Engineer: The target is the sensor histidine kinase NatK-like C-terminal domain-containing protein from Clostridium: MDNNDIESAEKYLKKITKSVESLNLKVNTGNPFADAVISEKYNICINKNIEFKCNVKIPPNFKIDPFDLCILLANALDNAIEASDKIAQKNMLKFIHIRTILNKSFIIFEIKNSILGYLSENNLTTSKDDASNHGLGLLIIKNTANKYLGTTYIETSENLFTLNIMLQT

The starting nanobody, numbered sequentially along its chain, is: QVQLQESGGGLVQAGGSLRLSCVASGRNTPDTIMVWFRQAPGKERKFVAAILRSFTYYAESVKGRFTISRDNAKNTVHLQMNSLKPEDTAVYYCHSFEFSKFERYWGKGTQVTVSS

Backbone model:
Amino acid sequence: MDNNDIESAEKYLKKITKSVESLNLKVNTGNPFADAVISEKYNICINKNIEFKCNVKIPPNFKIDPFDLCILLANALDNAIEASDKIAQKNMLKFIHIRTILNKSFIIFEIKNSILGYLSENNLTTSKDDASNHGLGLLIIKNTANKYLGTTYIETSENLFTLNIMLQT
Amino acid sequence: QVQLQESGGGLVQAGGSLRLSCVASGRNTPDTIMVWFRQAPGKERKFVAAILRSFTYYAESVKGRFTISRDNAKNTVHLQMNSLKPEDTAVYYCHSFEFSKFERYWGKGTQVTVSS
């Protein structure tokens, strides 16, 4: 068995492991609308070989319209999936981690994803096509956060993109 | 492409009932949230009720009076409106959001007028 056969077998075993985890995964955020969106985006991640972790808890007294919640989560996760799916480097792990950070006055949805590892001043604004796609999704997220007296902010590093969506409770 | 057509609006006296329907001409998947919004004259569109699979959610102002339901065989969503009040007067819009493909569609709306 040569190195290509070993690498193919390892990739196949990893896919089976993620499929078994998907069958046993229960997304239970406390909000059935969020659960449905996150579960569907997780299934897309499995098909695209993107590692996905979820630590989302939504308090039952959090007053957000389920439509706004679905829009927020679907846009944020689609942006993360699109960015991670662009990674062509075979040795680089594609991943998304979504979690909530809670305090008395705020909920923050933190979405981290892998990105291509080029960060230059020329690439900070992205290409025209990429900017158009991400710009529309990020604008929708920002406008939705503003309805809840919240905000968004983005952090980037060499291989990591982090979107934070802060909503007041 | 999905097209949405609302029906069942009209004029009704306070305390009366109406049943709105929204027929979808396209995909009806388990990943589609169906939403009723309403817009009173000079005001923003406001959320009324949503249904996703068997889960329902209602704006506080309509809880106990309105019921959202779905007939998947007919690709139709209903809003049963009971104990209607003059403040329920608005154009009611059906909205579909299929979140796996991020596809959204609006109906043209149906007028509901509740007289005192």
């Amino acid at each position: 068995m040569d190195n290509n056969d070993i690498e193919s077998a390892e990739k196949y075993l990893k896919k089976i492991t993620k499929s078994v985890e998907s069958l046993n995964l229960k997304v239970n955020t406390g909000n059935p609308f969020a659960d449905a969106v996150i579960s569907e985006k997780y299934n897309i991640c499995i098909n695209k070989n993107i590692e996905f972790k979820c630590n989302v808890k939504i308090p039952p007294n959090f007053k957000i319209d389920p439509f706004d919640l679905c829009i927020l989560l679907a846009n944020a996760l689609d942006n993360a999936i699109e960015a991670s799916d662009k990674i062509a480097q075979k040795n680089m792990l594609k991943f998304i981690h979504i979690r909530t950070i809670l305090n008395k006055s705020f909920i923050i949805f933190e979405i981290k994803n892998s990105i291509l590892g080029y960060l230059s001043e020329n690439n900070l604004t992205t290409s025209k096509d990429d900017a158009s796609n991400h710009g529309l999704g990020l604008l929708i997220i920002k406008n939705t956060a503003n309805k809840y007296l919240g905000t968004t902010y983005i952090e980037t590093s060499e291989n990591l993109f982090t979107l934070n969506i802060m909503l007041q409770t | 492409q999905v097209q949405l057509q609302e029906s069942g609006g009209g004029l009704v006296q306070a305390g009366g009932s109406l049943r709105l329907s929204c027929v979808a001409s396209g995909r009806n998947t388990p990943d589609t949230i169906m939403v009723w919004f309403r817009q009173a004259p000079g005001k923003e569109r406001k959320f009324v009720a949503a249904i996703l699979r068997s889960f329902t959610y209602y704006a506080e102002s309509v809880k106990g009076r309105f019921t959202i339901s779905r007939d998947n065989a007919k690709n139709t969503v209903h809003l049963q409106m009971n104990s209607l009040k003059p403040e329920d007067t608005a154009v009611y819009y059906c909205h579909s959001f299929e979140f796996s493909k991020f596809e959204r569609y609006w109906g043209k709306g149906t007028q509901v007028t509740v007289s005192s």

How does it sit?

Analyst: All structures and binding effects here are computed, not measured. The nanobody covers a mostly helical surface. Its CDR2 meets target Pro32, Phe33, Ala36 and Pro66, its framework rests on Asp65, Pro66 and Phe67, and CDR3 spans the patch from Val37 to Asn75.

Engineer: Binder Phe99, in CDR3, packs against target Ala36, Val37 and Glu40, with a backbone hydrogen bond to Lys41. Is leucine in its place an improvement?

Analyst: No, it is predicted to be a large step backward, with no reliable pose. The starting interface may depend on the ring's broad surface.

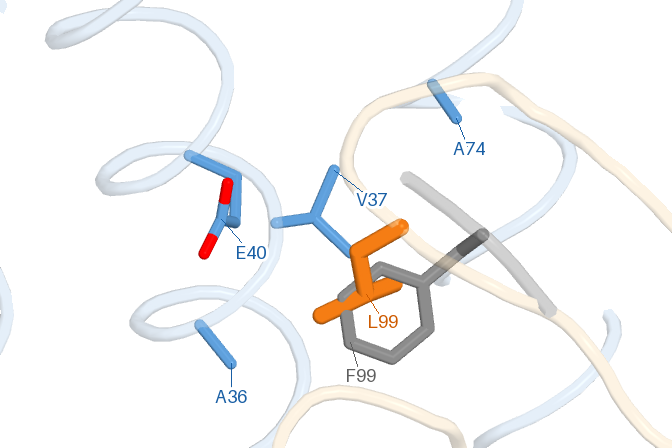
Leucine (orange) in place of binder Phe99 (gray), with target Ala36, Val37, Glu40 and Ala74 (blue). Each close-up shows one of several predicted models, with close polar atoms joined by dashes; the text goes by what most predictions agree on, which may be fewer bonds.

Engineer: Does serine in place of that same Phe99 reduce affinity?

Analyst: Yes, predicted affinity falls sharply, and the placement is uncertain. Serine is probably too small and polar to cover target Ala36 and Val37.

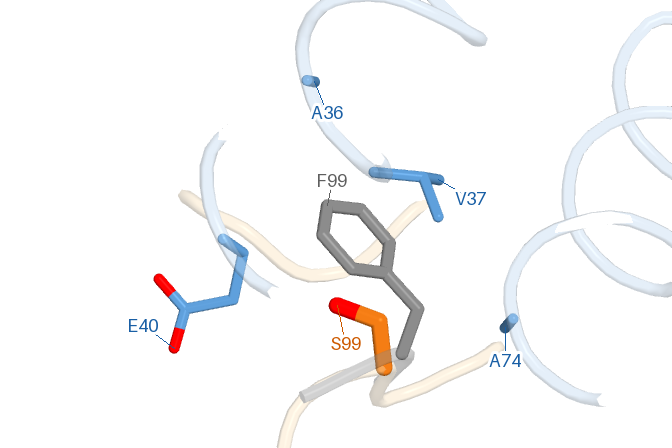
Serine in place of Phe99, overlaid on the earlier pose, near target Ala36, Val37 and Glu40.

Engineer: Binder Tyr57, in CDR2, lies against target Phe33 and Pro66. Estimate the effect of phenylalanine there.

Analyst: It likely impairs binding severely, and no dependable pose emerges. Only the hydroxyl is removed, so it seems to matter, though the contacts don't show why.

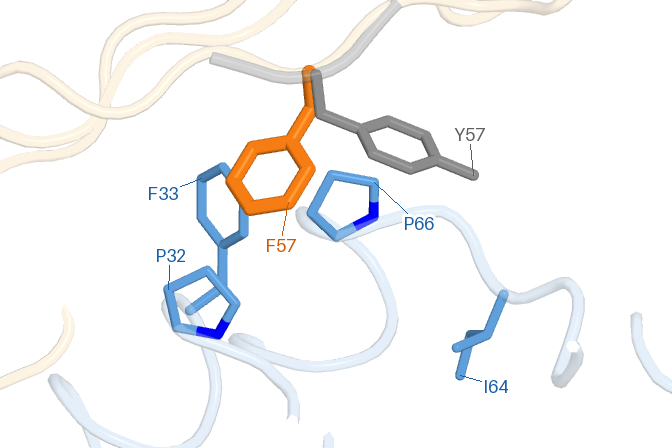
Phenylalanine in place of Tyr57, overlaid on the earlier pose, near target Phe33 and Pro66.

Engineer: In CDR2, Leu52 packs on target Phe33 and Ala36, while Arg53 only grazes Ala36. Is valine in place of Leu52, with tyrosine in place of Arg53, favourable?

Analyst: No, the pair is predicted to be unfavourable, and its pose is unsettled. Valine may not reach far enough, but either mutation could be responsible.

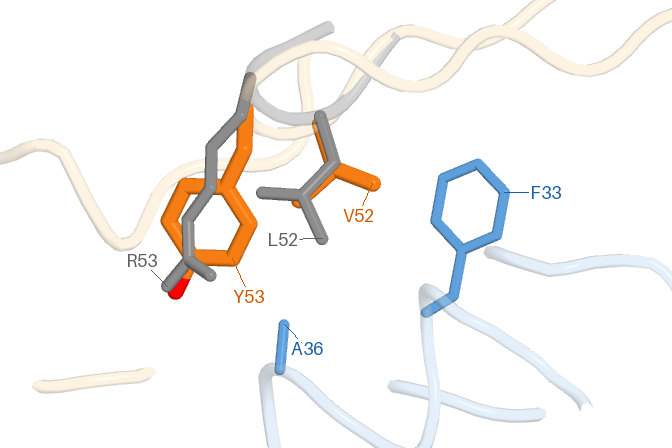
Valine and tyrosine in place of Leu52 and Arg53, overlaid on the earlier pose, near target Phe33 and Ala36.

Engineer: Binder Phe55, in CDR2, covers target Pro32 and Phe33. Phe97, in CDR3, contacts Phe67, Cys70, Ile71 and Ala74. Does leucine in place of Phe55, with tyrosine in place of Phe97, beat the baseline?

Analyst: No, it is modelled as far worse, without a trustworthy pose. Two hydrophobic contacts change together, so this design cannot separate their effects.

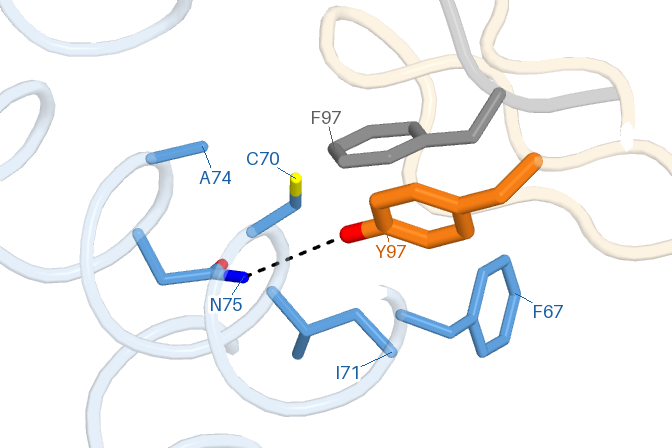
Tyrosine in place of Phe97, with target Phe67, Cys70, Ile71 and Ala74.

Engineer: Does histidine in place of Phe55, over target Pro32 and Phe33, weaken binding?

Analyst: No, predicted affinity increases, and this becomes the baseline. Histidine packs on the same residues. Its flat but more polar ring may suit the spot, although the contacts alone don't explain the gain.

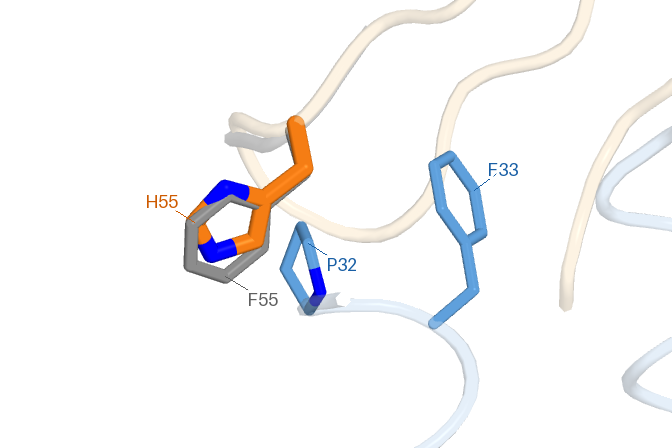
Histidine in place of Phe55, with target Pro32 and Phe33.

Engineer: In CDR3, Phe102 rests on target Ile71, Ala74 and Asn75, while Glu103 has no lasting contact. What do you expect from threonine in place of Phe102, with lysine in place of Glu103?

Analyst: Binding likely improves greatly, and both mutations join the baseline. Thr102 hydrogen-bonds to target Lys41 and Asp78, while Lys103 makes no steady contact. Binder Phe99 also gains target Cys70, and binder Arg104 gains Phe67. A small hydroxyl side chain plausibly suits those charged partners, but the charge reversal at 103 could contribute too.

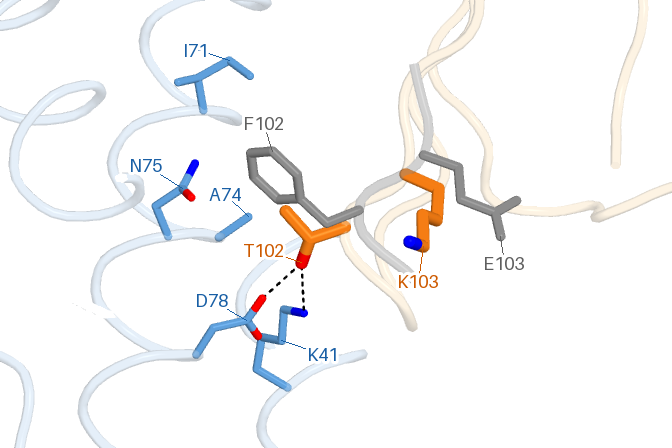
Threonine and lysine in place of Phe102 and Glu103, with target Lys41, Ile71, Ala74, Asn75 and Asp78.

Engineer: Binder Tyr57 still touches target Phe33 and Pro66. Is phenylalanine in its place favourable on this baseline?

Analyst: No, it is predicted to be strongly unfavourable. This time the ring holds the same contacts, so lost packing doesn't explain it. The hydroxyl may help near target Asp65, but that is an inference.

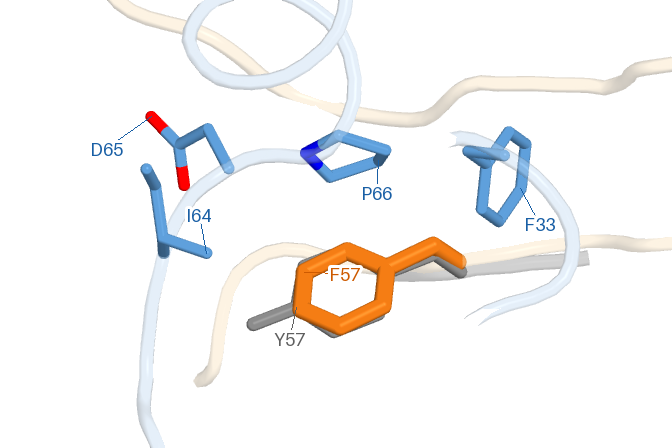
Phenylalanine in place of Tyr57, with target Phe33, Asp65 and Pro66.

Engineer: Binder Phe99 now touches target Cys70 as well as Ala36, Val37, Glu40 and Lys41. Is leucine in its place an improvement here?

Analyst: No, the prediction is roughly equal, so the baseline stays. Leucine keeps that packing and the backbone bond. Nearby contacts shuffle, with binder Ile33 trading target Pro66 for Cys70 and binder Phe97 losing Ala74. The improved interface seems to tolerate a mutation that the starting one cannot.

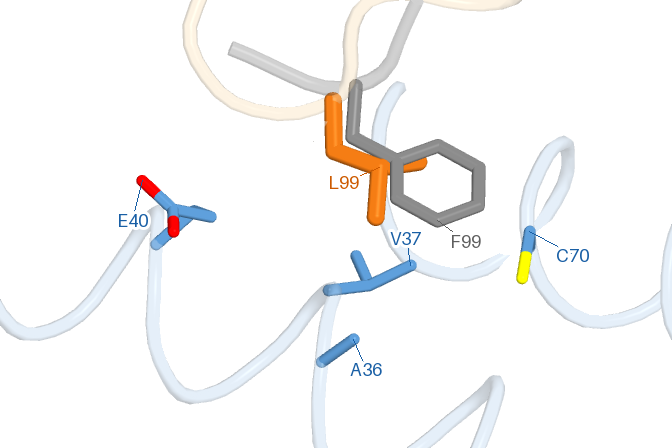
Leucine in place of Phe99, with target Ala36, Val37, Glu40 and Cys70.

Engineer: Does tyrosine in place of Phe97, on its own, reduce affinity? That ring sits on target Phe67, Cys70, Ile71 and Ala74.

Analyst: Yes, computed affinity drops steeply, with no convincing pose. Burying a hydroxyl in this nonpolar patch is probably costly. That could also account for the earlier paired result, leaving leucine at binder position 55 an open question.

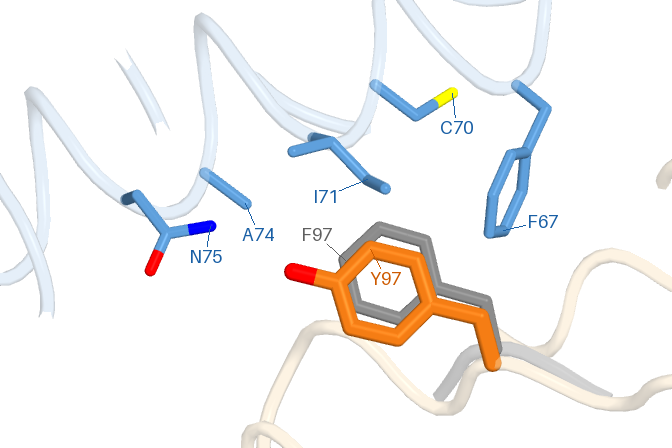
Tyrosine in place of Phe97, with target Phe67, Cys70, Ile71 and Ala74.

Engineer: Binder Ile33, in CDR1, touches target Phe33 and Pro66. Estimate the effect of leucine in its place.

Analyst: It likely improves binding, and it is carried forward. Leucine keeps target Phe33 and reaches Cys70 instead of Pro66. Binder Ala50 picks up Pro66, and binder Ser100 gains a backbone hydrogen bond to Lys41. Branching farther from the backbone may give a better fit.

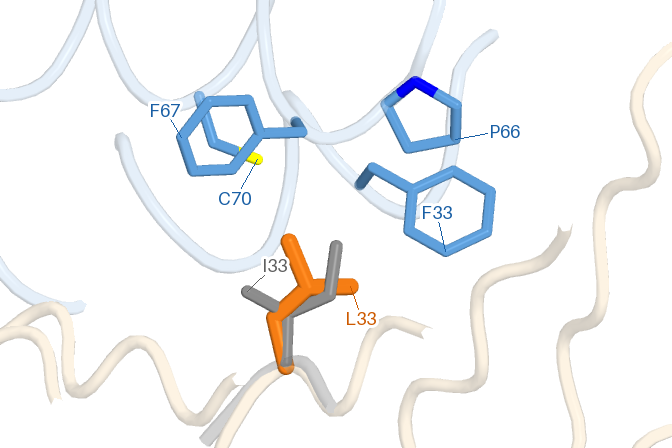
Leucine in place of Ile33, with target Phe33, Pro66, Phe67 and Cys70.

Engineer: Is isoleucine in place of Phe97 favourable on the patch formed by target Phe67, Cys70, Ile71 and Ala74?

Analyst: No, the prediction is very unfavourable, and the binder has no clear placement. Together with tyrosine, this suggests the site needs both a flat ring and a nonpolar tip.

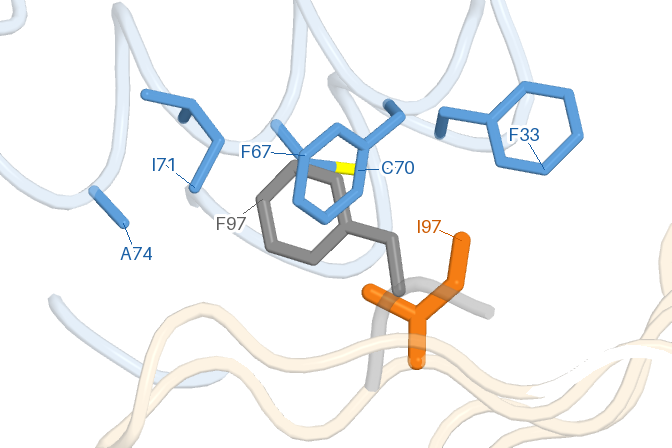
Isoleucine in place of Phe97, with target Phe67, Cys70, Ile71 and Ala74.

Engineer: Binder Phe99 retains its contacts with target Ala36, Val37, Glu40, Lys41 and Cys70. With Leu33 present, does leucine in place of Phe99 improve on the baseline?

Analyst: No, it is modelled as about equal, and Phe99 stays. Leucine loses target Glu40 but keeps the rest, while binder Leu33 gains Pro66 and Thr102 gains Ala74. Those adjustments may offset the smaller side chain.

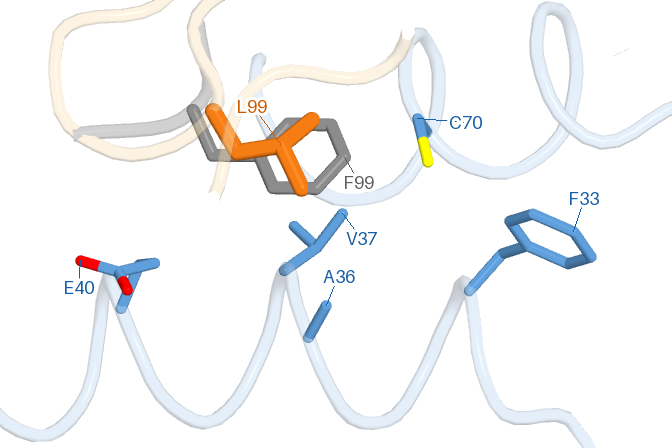
Leucine in place of Phe99, with target Ala36, Val37, Glu40 and Cys70.

Engineer: Binder Ala50, in CDR2, touches target Pro66, and Thr102 bonds to Lys41 and Asp78. Does isoleucine in place of both lower affinity?

Analyst: Yes, predicted affinity falls heavily. The pose shifts, with Ile50 on target Pro32 and Phe33, and Ile102 on Ile71 without the hydrogen bonds. Framework Phe47 leaves target Asp65 and Pro66 for Pro32 and Phe33. Added bulk, lost bonds or both could be the cause.

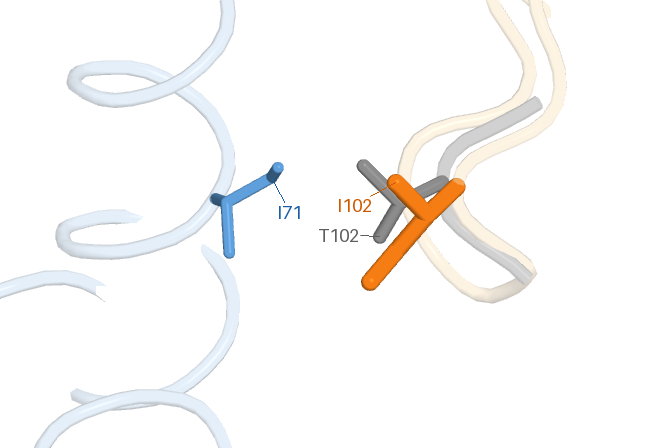
Isoleucine in place of Thr102 near target Ile71, with the old binder overlaid on the new pose.

Engineer: Binder Val35, in CDR1, now only brushes target Phe67. What is your estimate for isoleucine in its place?

Analyst: It likely maintains binding, so valine stays. Isoleucine does pack on Phe67, but other binder residues already surround that ring, so it may add little.

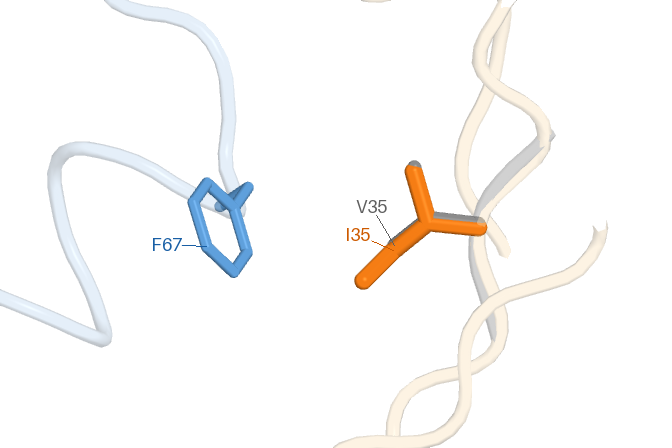
Isoleucine in place of Val35, with target Phe67.

Engineer: Is tryptophan in place of Phe99 favourable against target Ala36, Val37, Glu40 and Cys70, beside the backbone bond to Lys41?

Analyst: No, it is predicted to be far worse, with no reliable pose. The double ring is probably too large for a space that accepts phenylalanine and sometimes leucine.

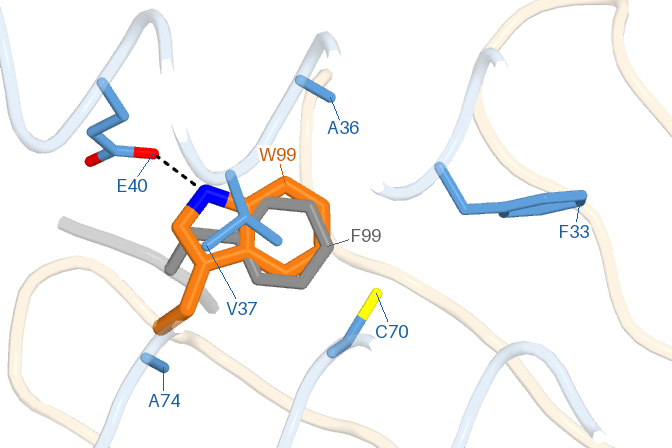
Tryptophan in place of Phe99, with target Ala36, Val37, Glu40 and Cys70.

Engineer: Which design is best overall?

Analyst: The one carrying Leu33, His55, Thr102 and Lys103. It has a confidently modelled interface and is predicted to bind far better than the start: QVQLQESGGGLVQAGGSLRLSCVASGRNTPDTLMVWFRQAPGKERKFVAAILRSHTYYAESVKGRFTISRDNAKNTVHLQMNSLKPEDTAVYYCHSFEFSKTKRYWGKGTQVTVSS

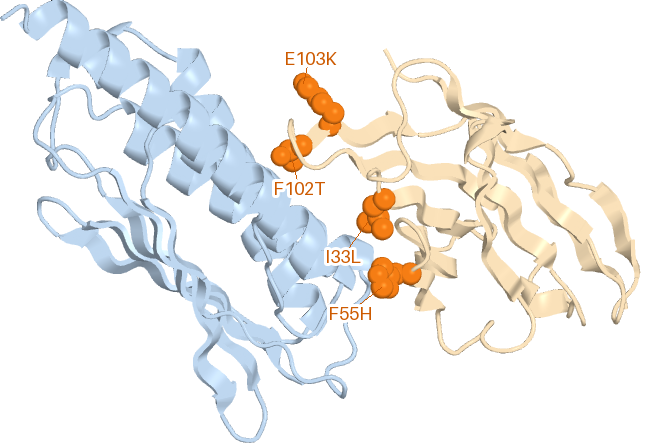
The final complex, with the target pale blue, the binder pale orange and the changed side chains as orange spheres.

Engineer: What does this target want from a binder?

Analyst: The predictions favor closely fitted hydrophobic packing with polar groups alongside. In the binder, that means phenylalanine at 97 over target Phe67, Cys70, Ile71 and Ala74, and phenylalanine at 99 over Ala36 and Val37, with leucine tolerated only in the improved designs. Around target Phe33, they favor binder Leu33, His55 and Tyr57. They also favor binder Thr102, bonding to target Lys41 and Asp78, though its benefit appears only together with Lys103.

They disfavor tyrosine or isoleucine at binder position 97, serine or tryptophan at 99, and losing the hydroxyl at 57. The same goes for valine at 52 paired with tyrosine at 53, and for isoleucine at both 50 and 102.